Reading a minibinder interface, mutation by mutation

The starting design is a 63-residue minibinder modelled against a Gfo/Idh/MocA family protein from Alphaproteobacteria. All structures and binding effects here are computed, and none has been measured.

Target: MIRWGLIGASTIAREWVIGAIRAAGGEVVSVMSSSEERGQAYAAENGIAKAVASLDDLVGDAGVDAVYISTTNELHHAQALAAIHAGKHVLCEKPLAMNLNDGCEMVLKACEAGVVIGTNHHLRNAATHRAMREAIAAGRIGRAIA

Starting design: SNSNGAKILAPRIVEEDGEYVLTLTVYDKNGNALKIYKARSADKKKFMVLIFKAIQEAIKFAS

Structure prediction before any mutation:
């Protein structure tokens, strides 16, 4: 059983992710929000046992195996690195990073830490997916970003 | 367990003929594909469950 911590008390996590984790046999054990009041209300509303107000308290929790990051895009890079450093698996909402070099760093750091990193990627068009597949096959995106 | 090899998780999601299709590949640090998970569903909520099933299996495999 994978025990998940949520970085961000988001609508997308409430509507799509918490239920999916539970239905897949996982557990949601903690949520982080910079607003303590919002985090506690979110945890109570969604049956989450713990709410914390700091990133360090979330990623430092021994009861958390993996994190789901759904904060604003500019926070993803730093939050993902903190989780990786703490030995946590990371699933991050798109984009994983604001640029390719930061994405490459995150993948390399996850490899060094022995943790899994991924991003929630949505493609609506087969032609768009074909272009991305060609870039990944050339070894530029899937090895650096994914 | 301790893994010697770092693992990279590469999800690819496409929409084809009203279905969501997942190919989730676990790579080693050298880019060799170690494991592939596949799923598809026309229902987005069911597809999210299938994604998290695949991710959790990939984590268990890679750990």
């Amino acid at each position: 059983m994978i025990r998940w911590g949520l970085i961000g008390a988001s609508t997308i996590a409430r509507e799509w992710v918490i239920g999916a984790i539970r239905a897949a046999g996982g557990e949601v054990v903690s949520v982080m929000s910079s607003s303590e009041e919002r985090g506690q209300a979110y945890a109570a509303e969604n049956g989450i046992a713990k709410a914390v107000a700091s990133l360090d308290d979330l990623v430092g929790d021994a009861g958390v195996d993996a994190v789901y990051i759904s904060t604003t895009n500019e926070l993803h890079h730093a939050q993902a690195l903190a989780a990786i450093h703490a030995g946590k698996h990371v699933l991050c909402e798109k984009p994983l990073a604001m640029n390719l070099n930061d994405g490459c760093e995150m993948v390399l750091k996850a490899c060094e830490a022995g943790v899994v990193i991924g991003t929630n990627h949505h493609l609506r068009n087969a032609a768009t997916h074909r272009a991305m597949r060609e870039a990944i096959a050339a070894g530029r995106i899937g090895r650096a970003i994914a | 367990s301790n893994s010697n090899g770092a693992k990279i998780l590469a999800p690819r999601i496409v929409e084809e003929d009203g279905e969501y299709v997942l190919t989730l590949t676990v790579y080693d640090k050298n880019g060799n594909a170690l494991k592939i998970y596949k799923a598809r569903s026309a229902d987005k909520k069911k597809f999210m469950v299938l994604i998290f099933k695949a991710i959790q299996e990939a984590i268990k495999f890679a750990s």

The binder sits on the target through a strand and a helix. Its first strand runs beside target V116 and I117, with a backbone hydrogen bond from binder L9 to I117. Its helix stretches from target W16 to target I2, setting binder F52 among target W4, V17, A20, I21 and L91. Each candidate is made from the running best and compared with it.

1. Does V49T leave binding intact? Prediction: yes, essentially untouched. The helix valine touches target A20 and A23, while threonine, similar in shape but more polar, keeps only A23. Binder K45 also leaves target W16. These contacts seem dispensable, and the starting design remains the running best.

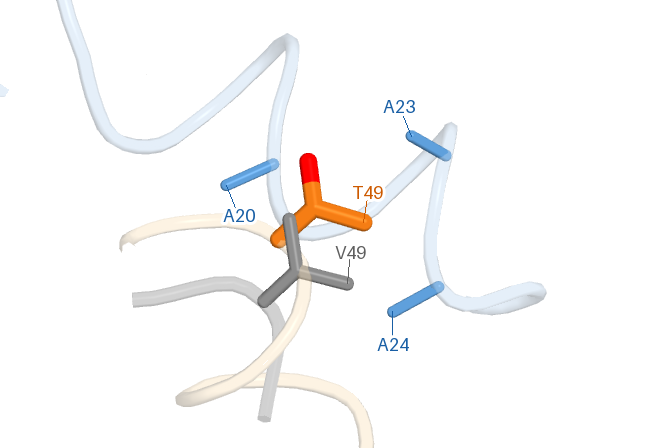
V49T near target A20, A23 and A24, with the old side chain gray, the new one orange and target residues blue. Throughout, dashed lines are the polar contacts of just the one model drawn; the text goes by what most predictions agree on, which may be fewer bonds.

2. How would V14Y with M48E change the interaction? Prediction: it would weaken it. Strand position 14 loses its faint touch on target L123. Helix position 48 still meets target W16, but the binder shifts, and its K44 and K45 leave that ring as F52 reaches it. Glutamate may suit an aromatic neighbour less than methionine does, though either mutation could be responsible. Neither is kept.

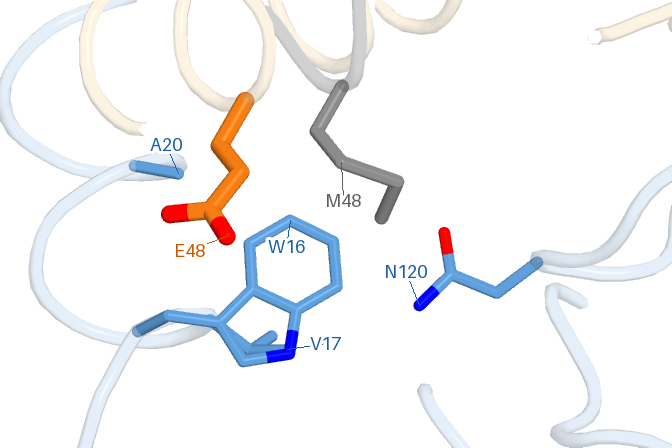
M48E beside target W16, V17, A20 and N120.

3. Is the R12S variant likely to gain or lose affinity? Prediction: likely neither. This strand arginine only grazes target H129, and serine makes no lasting contact. The pose moves, but the long side chain apparently contributes little. The running best stands.

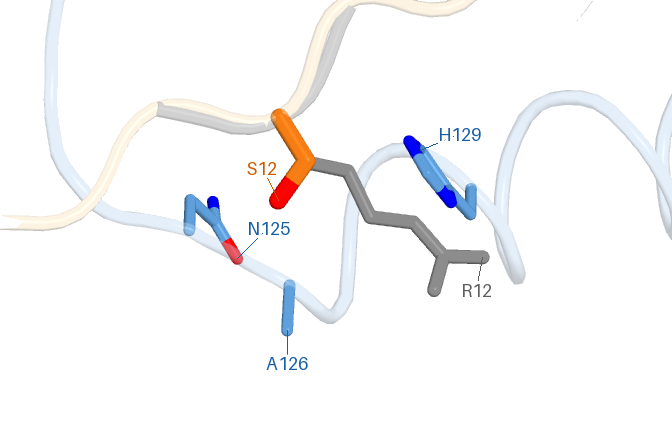
R12S near target N125, A126 and H129, with the old binder laid onto the new pose.

4. Does K7M enhance binding? Prediction: no, binding is unaltered. The strand lysine brushes target V115 and V116, and methionine adds an equally light touch on I117. Such glancing contact probably buries too little to reward a hydrophobic side chain. Lysine stays.

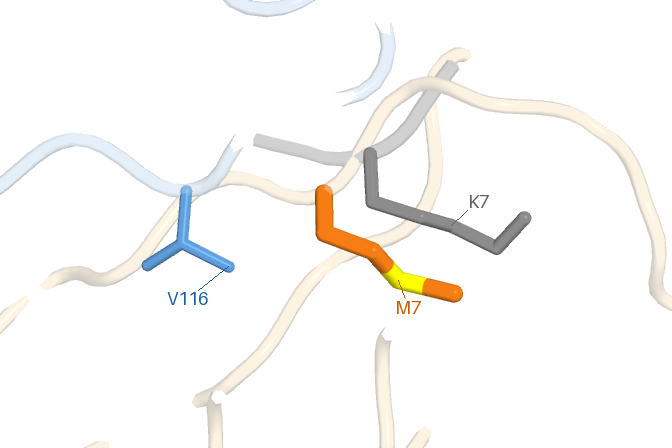
K7M next to target V116.

5. What do V14N and M48R together do to complex formation? Prediction: it is disfavoured. Position 14 again loses target L123, and although R48 lies against target W16, binder K44 no longer does. Both candidates that put a charge at 48 also replace V14, so the causes cannot be separated. Both mutations are dropped.

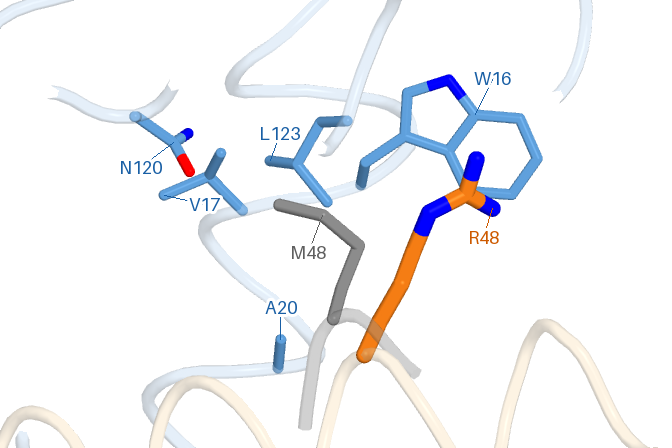
M48R among target W16, V17, A20, N120 and L123.

6. Does K44E leave binding intact? Prediction: yes, much as it was. Like lysine, glutamate rests against target W16, and it also reaches L123. The binder shifts, bringing its M48 to target A20. Charge appears to matter little at this helix position, and the running best is unchanged.

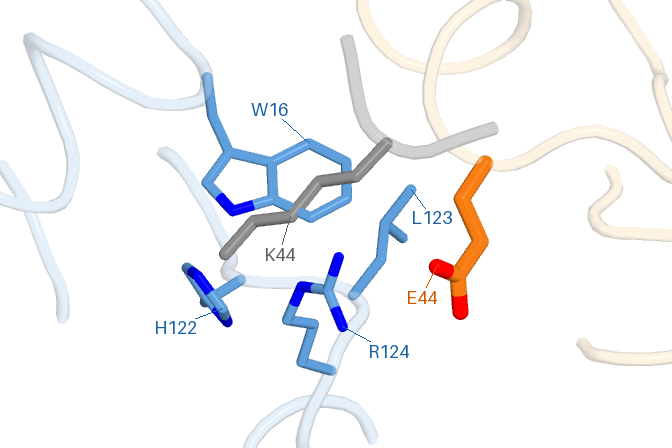
K44E near target W16, H122, L123 and R124.

7. How would F52W change the interaction? Prediction: it would strengthen it. Tryptophan keeps phenylalanine's target neighbours, W4, V17, A20, I21 and L91, and adds Y68, suggesting that the larger ring fills this hydrophobic pocket better. As the pose adjusts, binder K7 gains a backbone hydrogen bond to target I117 and binder A6 meets target A110, while binder I8, K45 and V49 each give up contact. This becomes the running best.

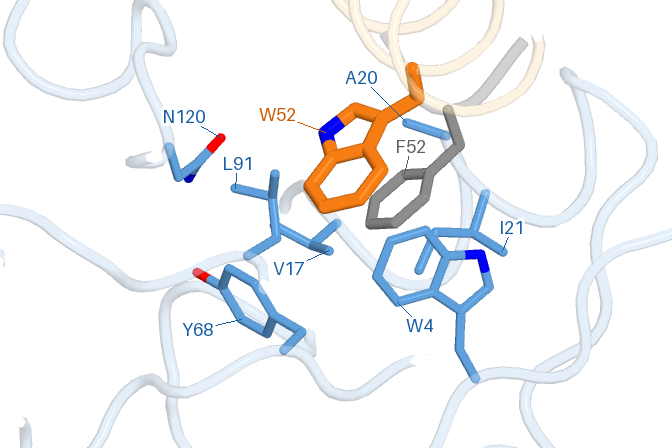
F52W among target W4, V17, A20, I21, Y68, L91 and N120.

8. Is the variant with K29I and K45R likely to gain or lose affinity? Prediction: likely to gain. Loop position 29 touches target C111 before and after, now with a fully hydrophobic side chain. On the helix, K45 has no stable partner, whereas arginine lies against target W16 and hydrogen-bonds to the backbone of target E15. Either change could explain the result, and both are carried forward.

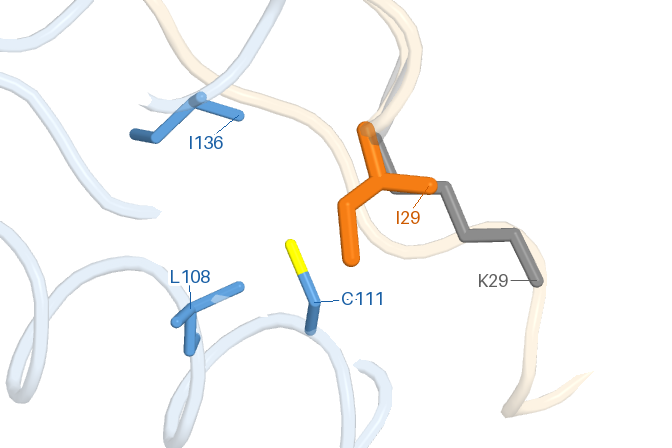
K29I near target L108, C111 and I136, with the old binder laid onto the new pose.

9. Does I55F enhance binding? Prediction: no, it reduces binding. The helix isoleucine touches target W4 and L91; phenylalanine keeps L91 but trades W4 for N120. Binder I59 loses target V116, although binder Q56 gains a hydrogen bond to the backbone of target G26. A rigid ring may fit poorly so near binder W52. Isoleucine stays.

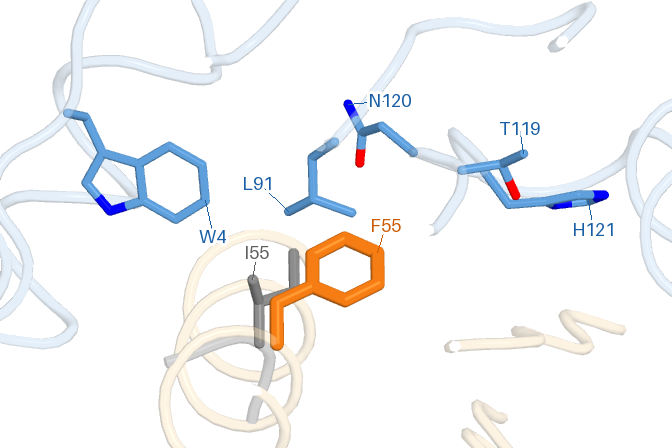
I55F among target W4, L91, T119, N120 and H121.

10. What does K53N do to complex formation? Prediction: it is unaffected. The helix lysine leans on target A24, which the shorter asparagine only skims. That contact seems to carry little weight, and the running best holds.

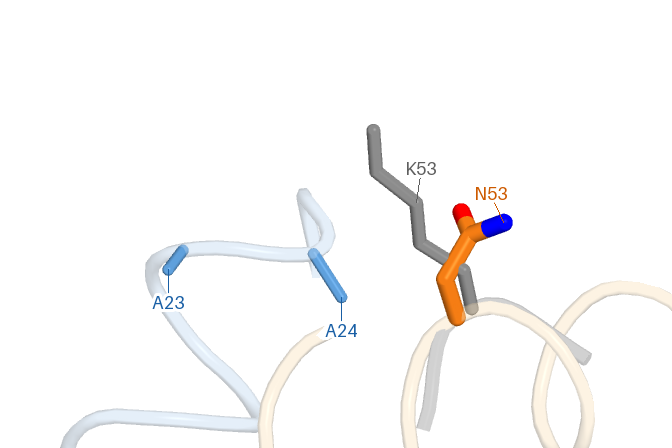
K53N beside target A23 and A24.

11. Does K53R leave binding intact? Prediction: yes, with no real change. Arginine swaps lysine's contact with target A24 for light touches on A23 and A24, whose methyl groups offer its charge no partner. Binder A10 and I29 reach target H129 and I136 respectively, without evident benefit. The mutation is not kept.

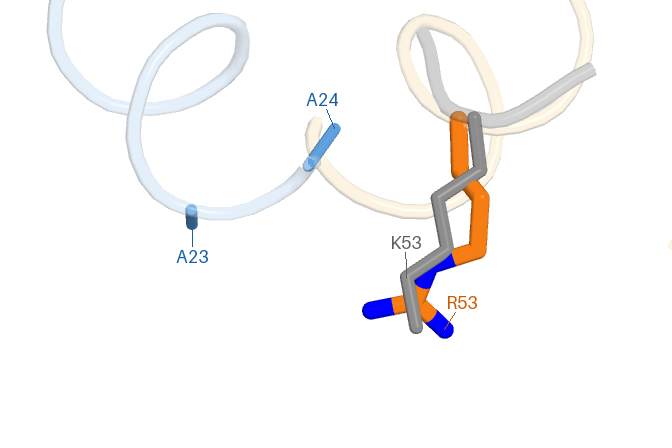
K53R beside target A23 and A24.

12. How would P11R change the interaction? Prediction: it would strengthen it. The strand proline scarcely reaches target T119 and H121. Arginine lies against target N120 and pairs its backbone with that of T119, as does binder L9 in the shifted pose. Proline lacks an amide hydrogen and restricts the backbone, so removing it plausibly extends strand pairing, perhaps mattering more than the added charge. This is the new running best.

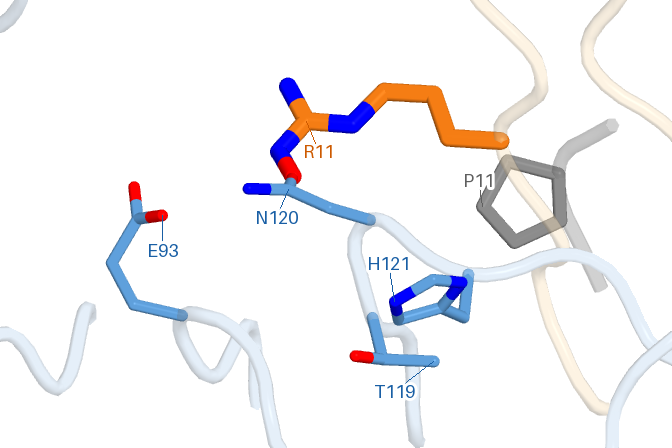
P11R near target E93, T119, N120 and H121.

13. Is the K7Y variant likely to gain or lose affinity? Prediction: likely neither; affinity probably holds. Tyrosine makes the same backbone hydrogen bond to target I117 as lysine. As with methionine earlier, the side chain seems incidental, and lysine remains.

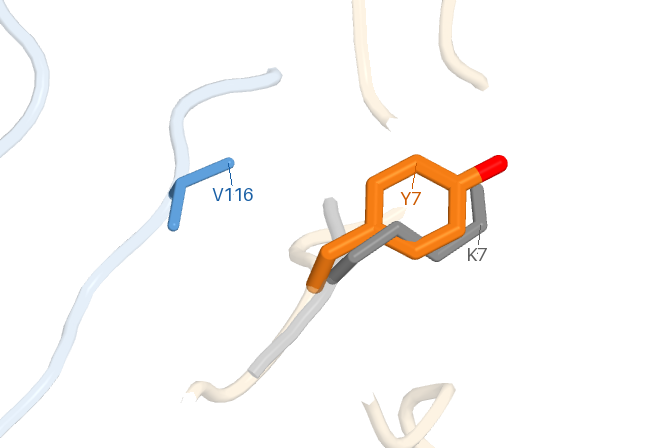
K7Y next to target V116.

14. Does Q56M enhance binding? Prediction: no, it is unaltered. The helix glutamine touches target I2 and hydrogen-bonds to W4 and the A24 backbone. Methionine replaces those bonds with nonpolar contact across target I2, W4, I21, A24 and G26. The exchange appears even, and glutamine is retained.

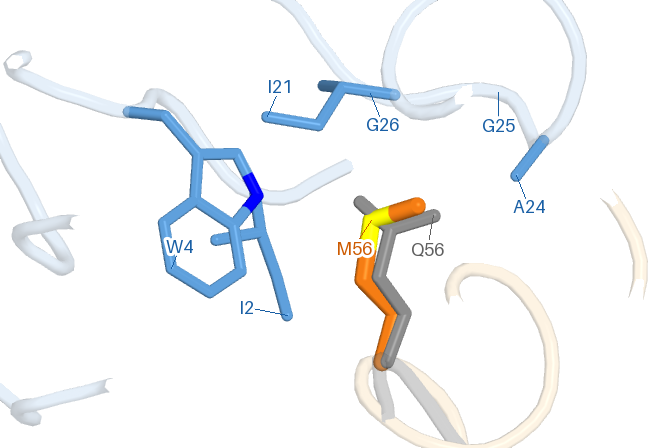
Q56M among target I2, W4, I21, A24, G25 and G26.

15. What does W52I do to complex formation? Prediction: it is strongly disfavoured. Isoleucine keeps target A20 and I21 and picks up A24, but loses W4, V17, Y68 and L91. Backbone bonds from binder K7 to target I117 and binder L9 to target T119 also disappear. Hydrophobicity alone seems insufficient: the large ring probably both fills the pocket and steadies the strand pairing. Tryptophan stays.

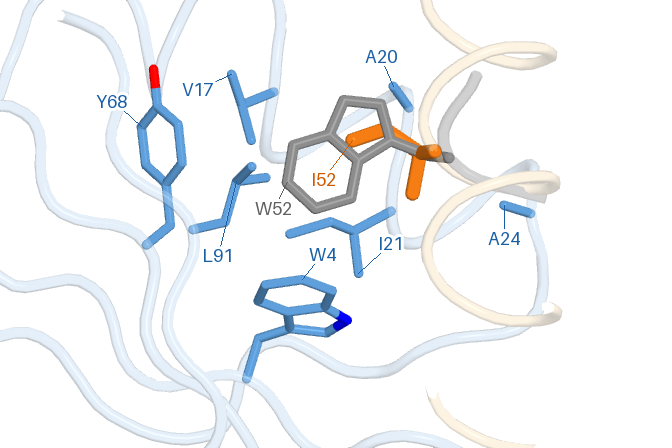
W52I among target W4, V17, A20, I21, A24, Y68 and L91.

16. Does R12I leave binding intact? Prediction: no, it impairs binding. Arginine has no persistent partner in the running best, whereas isoleucine touches target H121 and H122 and forms backbone hydrogen bonds with H121 and L123. These added contacts do not explain the outcome, and serine was tolerated here earlier. The mutation is discarded.

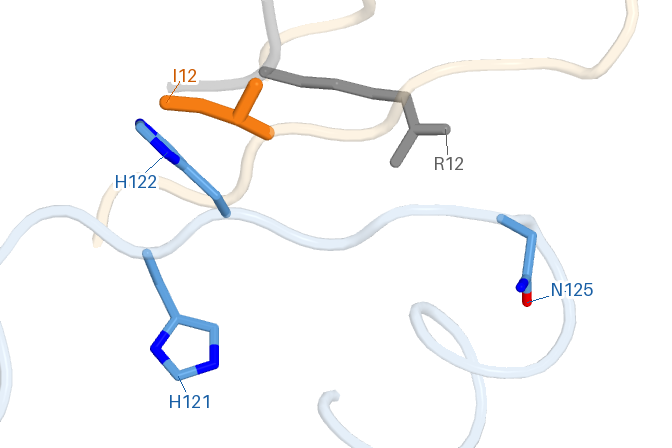
R12I near target H121, H122 and N125.

17. How would K44A with Q56M change the interaction? Prediction: it likely wouldn't. Even alanine keeps lysine's contact with target W16, and methionine again trades glutamine's hydrogen bonds for nonpolar contact around target W4. Since Q56M alone is predicted to be neutral, the long side chain at 44 looks unnecessary. The running best stands.

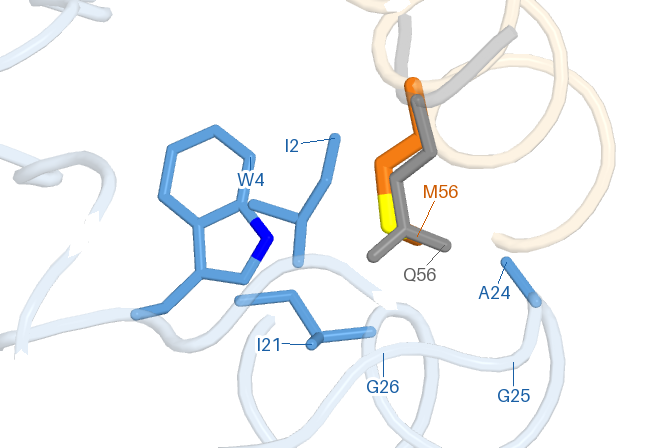
Q56M, from the double mutant, among target I2, W4, I21, A24, G25 and G26.

18. Is the K60R variant likely to gain or lose affinity? Prediction: likely neither. This lysine, late in the helix, has no regular contact, and arginine merely brushes target M1 and I2. It probably lies too far out to matter and is not adopted.

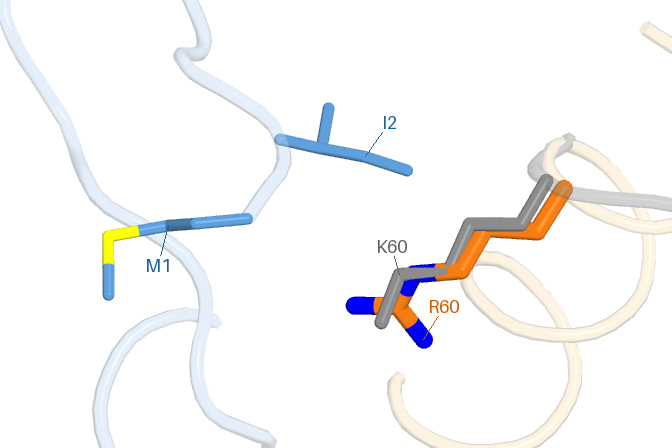
K60R near target M1 and I2.

The overall best is candidate 12, which carries P11R, K29I, K45R and F52W. It has a confidently modelled interface and is predicted to bind far better than the starting design.

Final design: SNSNGAKILARRIVEEDGEYVLTLTVYDINGNALKIYKARSADKRKFMVLIWKAIQEAIKFAS

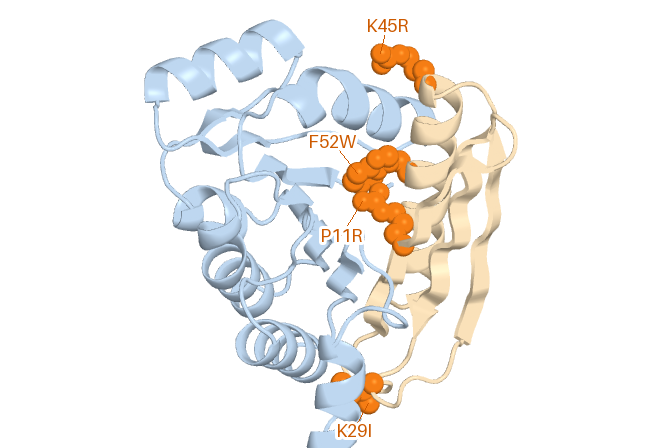
The final complex, with the target pale blue, the binder pale orange and side chains that differ from the start as orange spheres.

What does this target want? The predictions favor a large aromatic side chain at binder 52, with tryptophan best of those tried, in the pocket formed by target W4, V17, A20, I21, Y68 and L91. Beside it, they prefer isoleucine to phenylalanine at binder 55. They also favor a strand whose backbone pairs with target I117 and T119 through binder 7, 9 and 11, with arginine over proline at 11. Isoleucine at binder 29, against target L108, C111 and M132, and arginine at binder 45, by target E15 and W16, are favored as a pair.

Binder 7, 44, 49, 53, 56 and 60 tolerate the substitutions tried. The predictions argue against a smaller aliphatic residue at binder 52, isoleucine at 12, and replacing V14 while putting a charge at 48.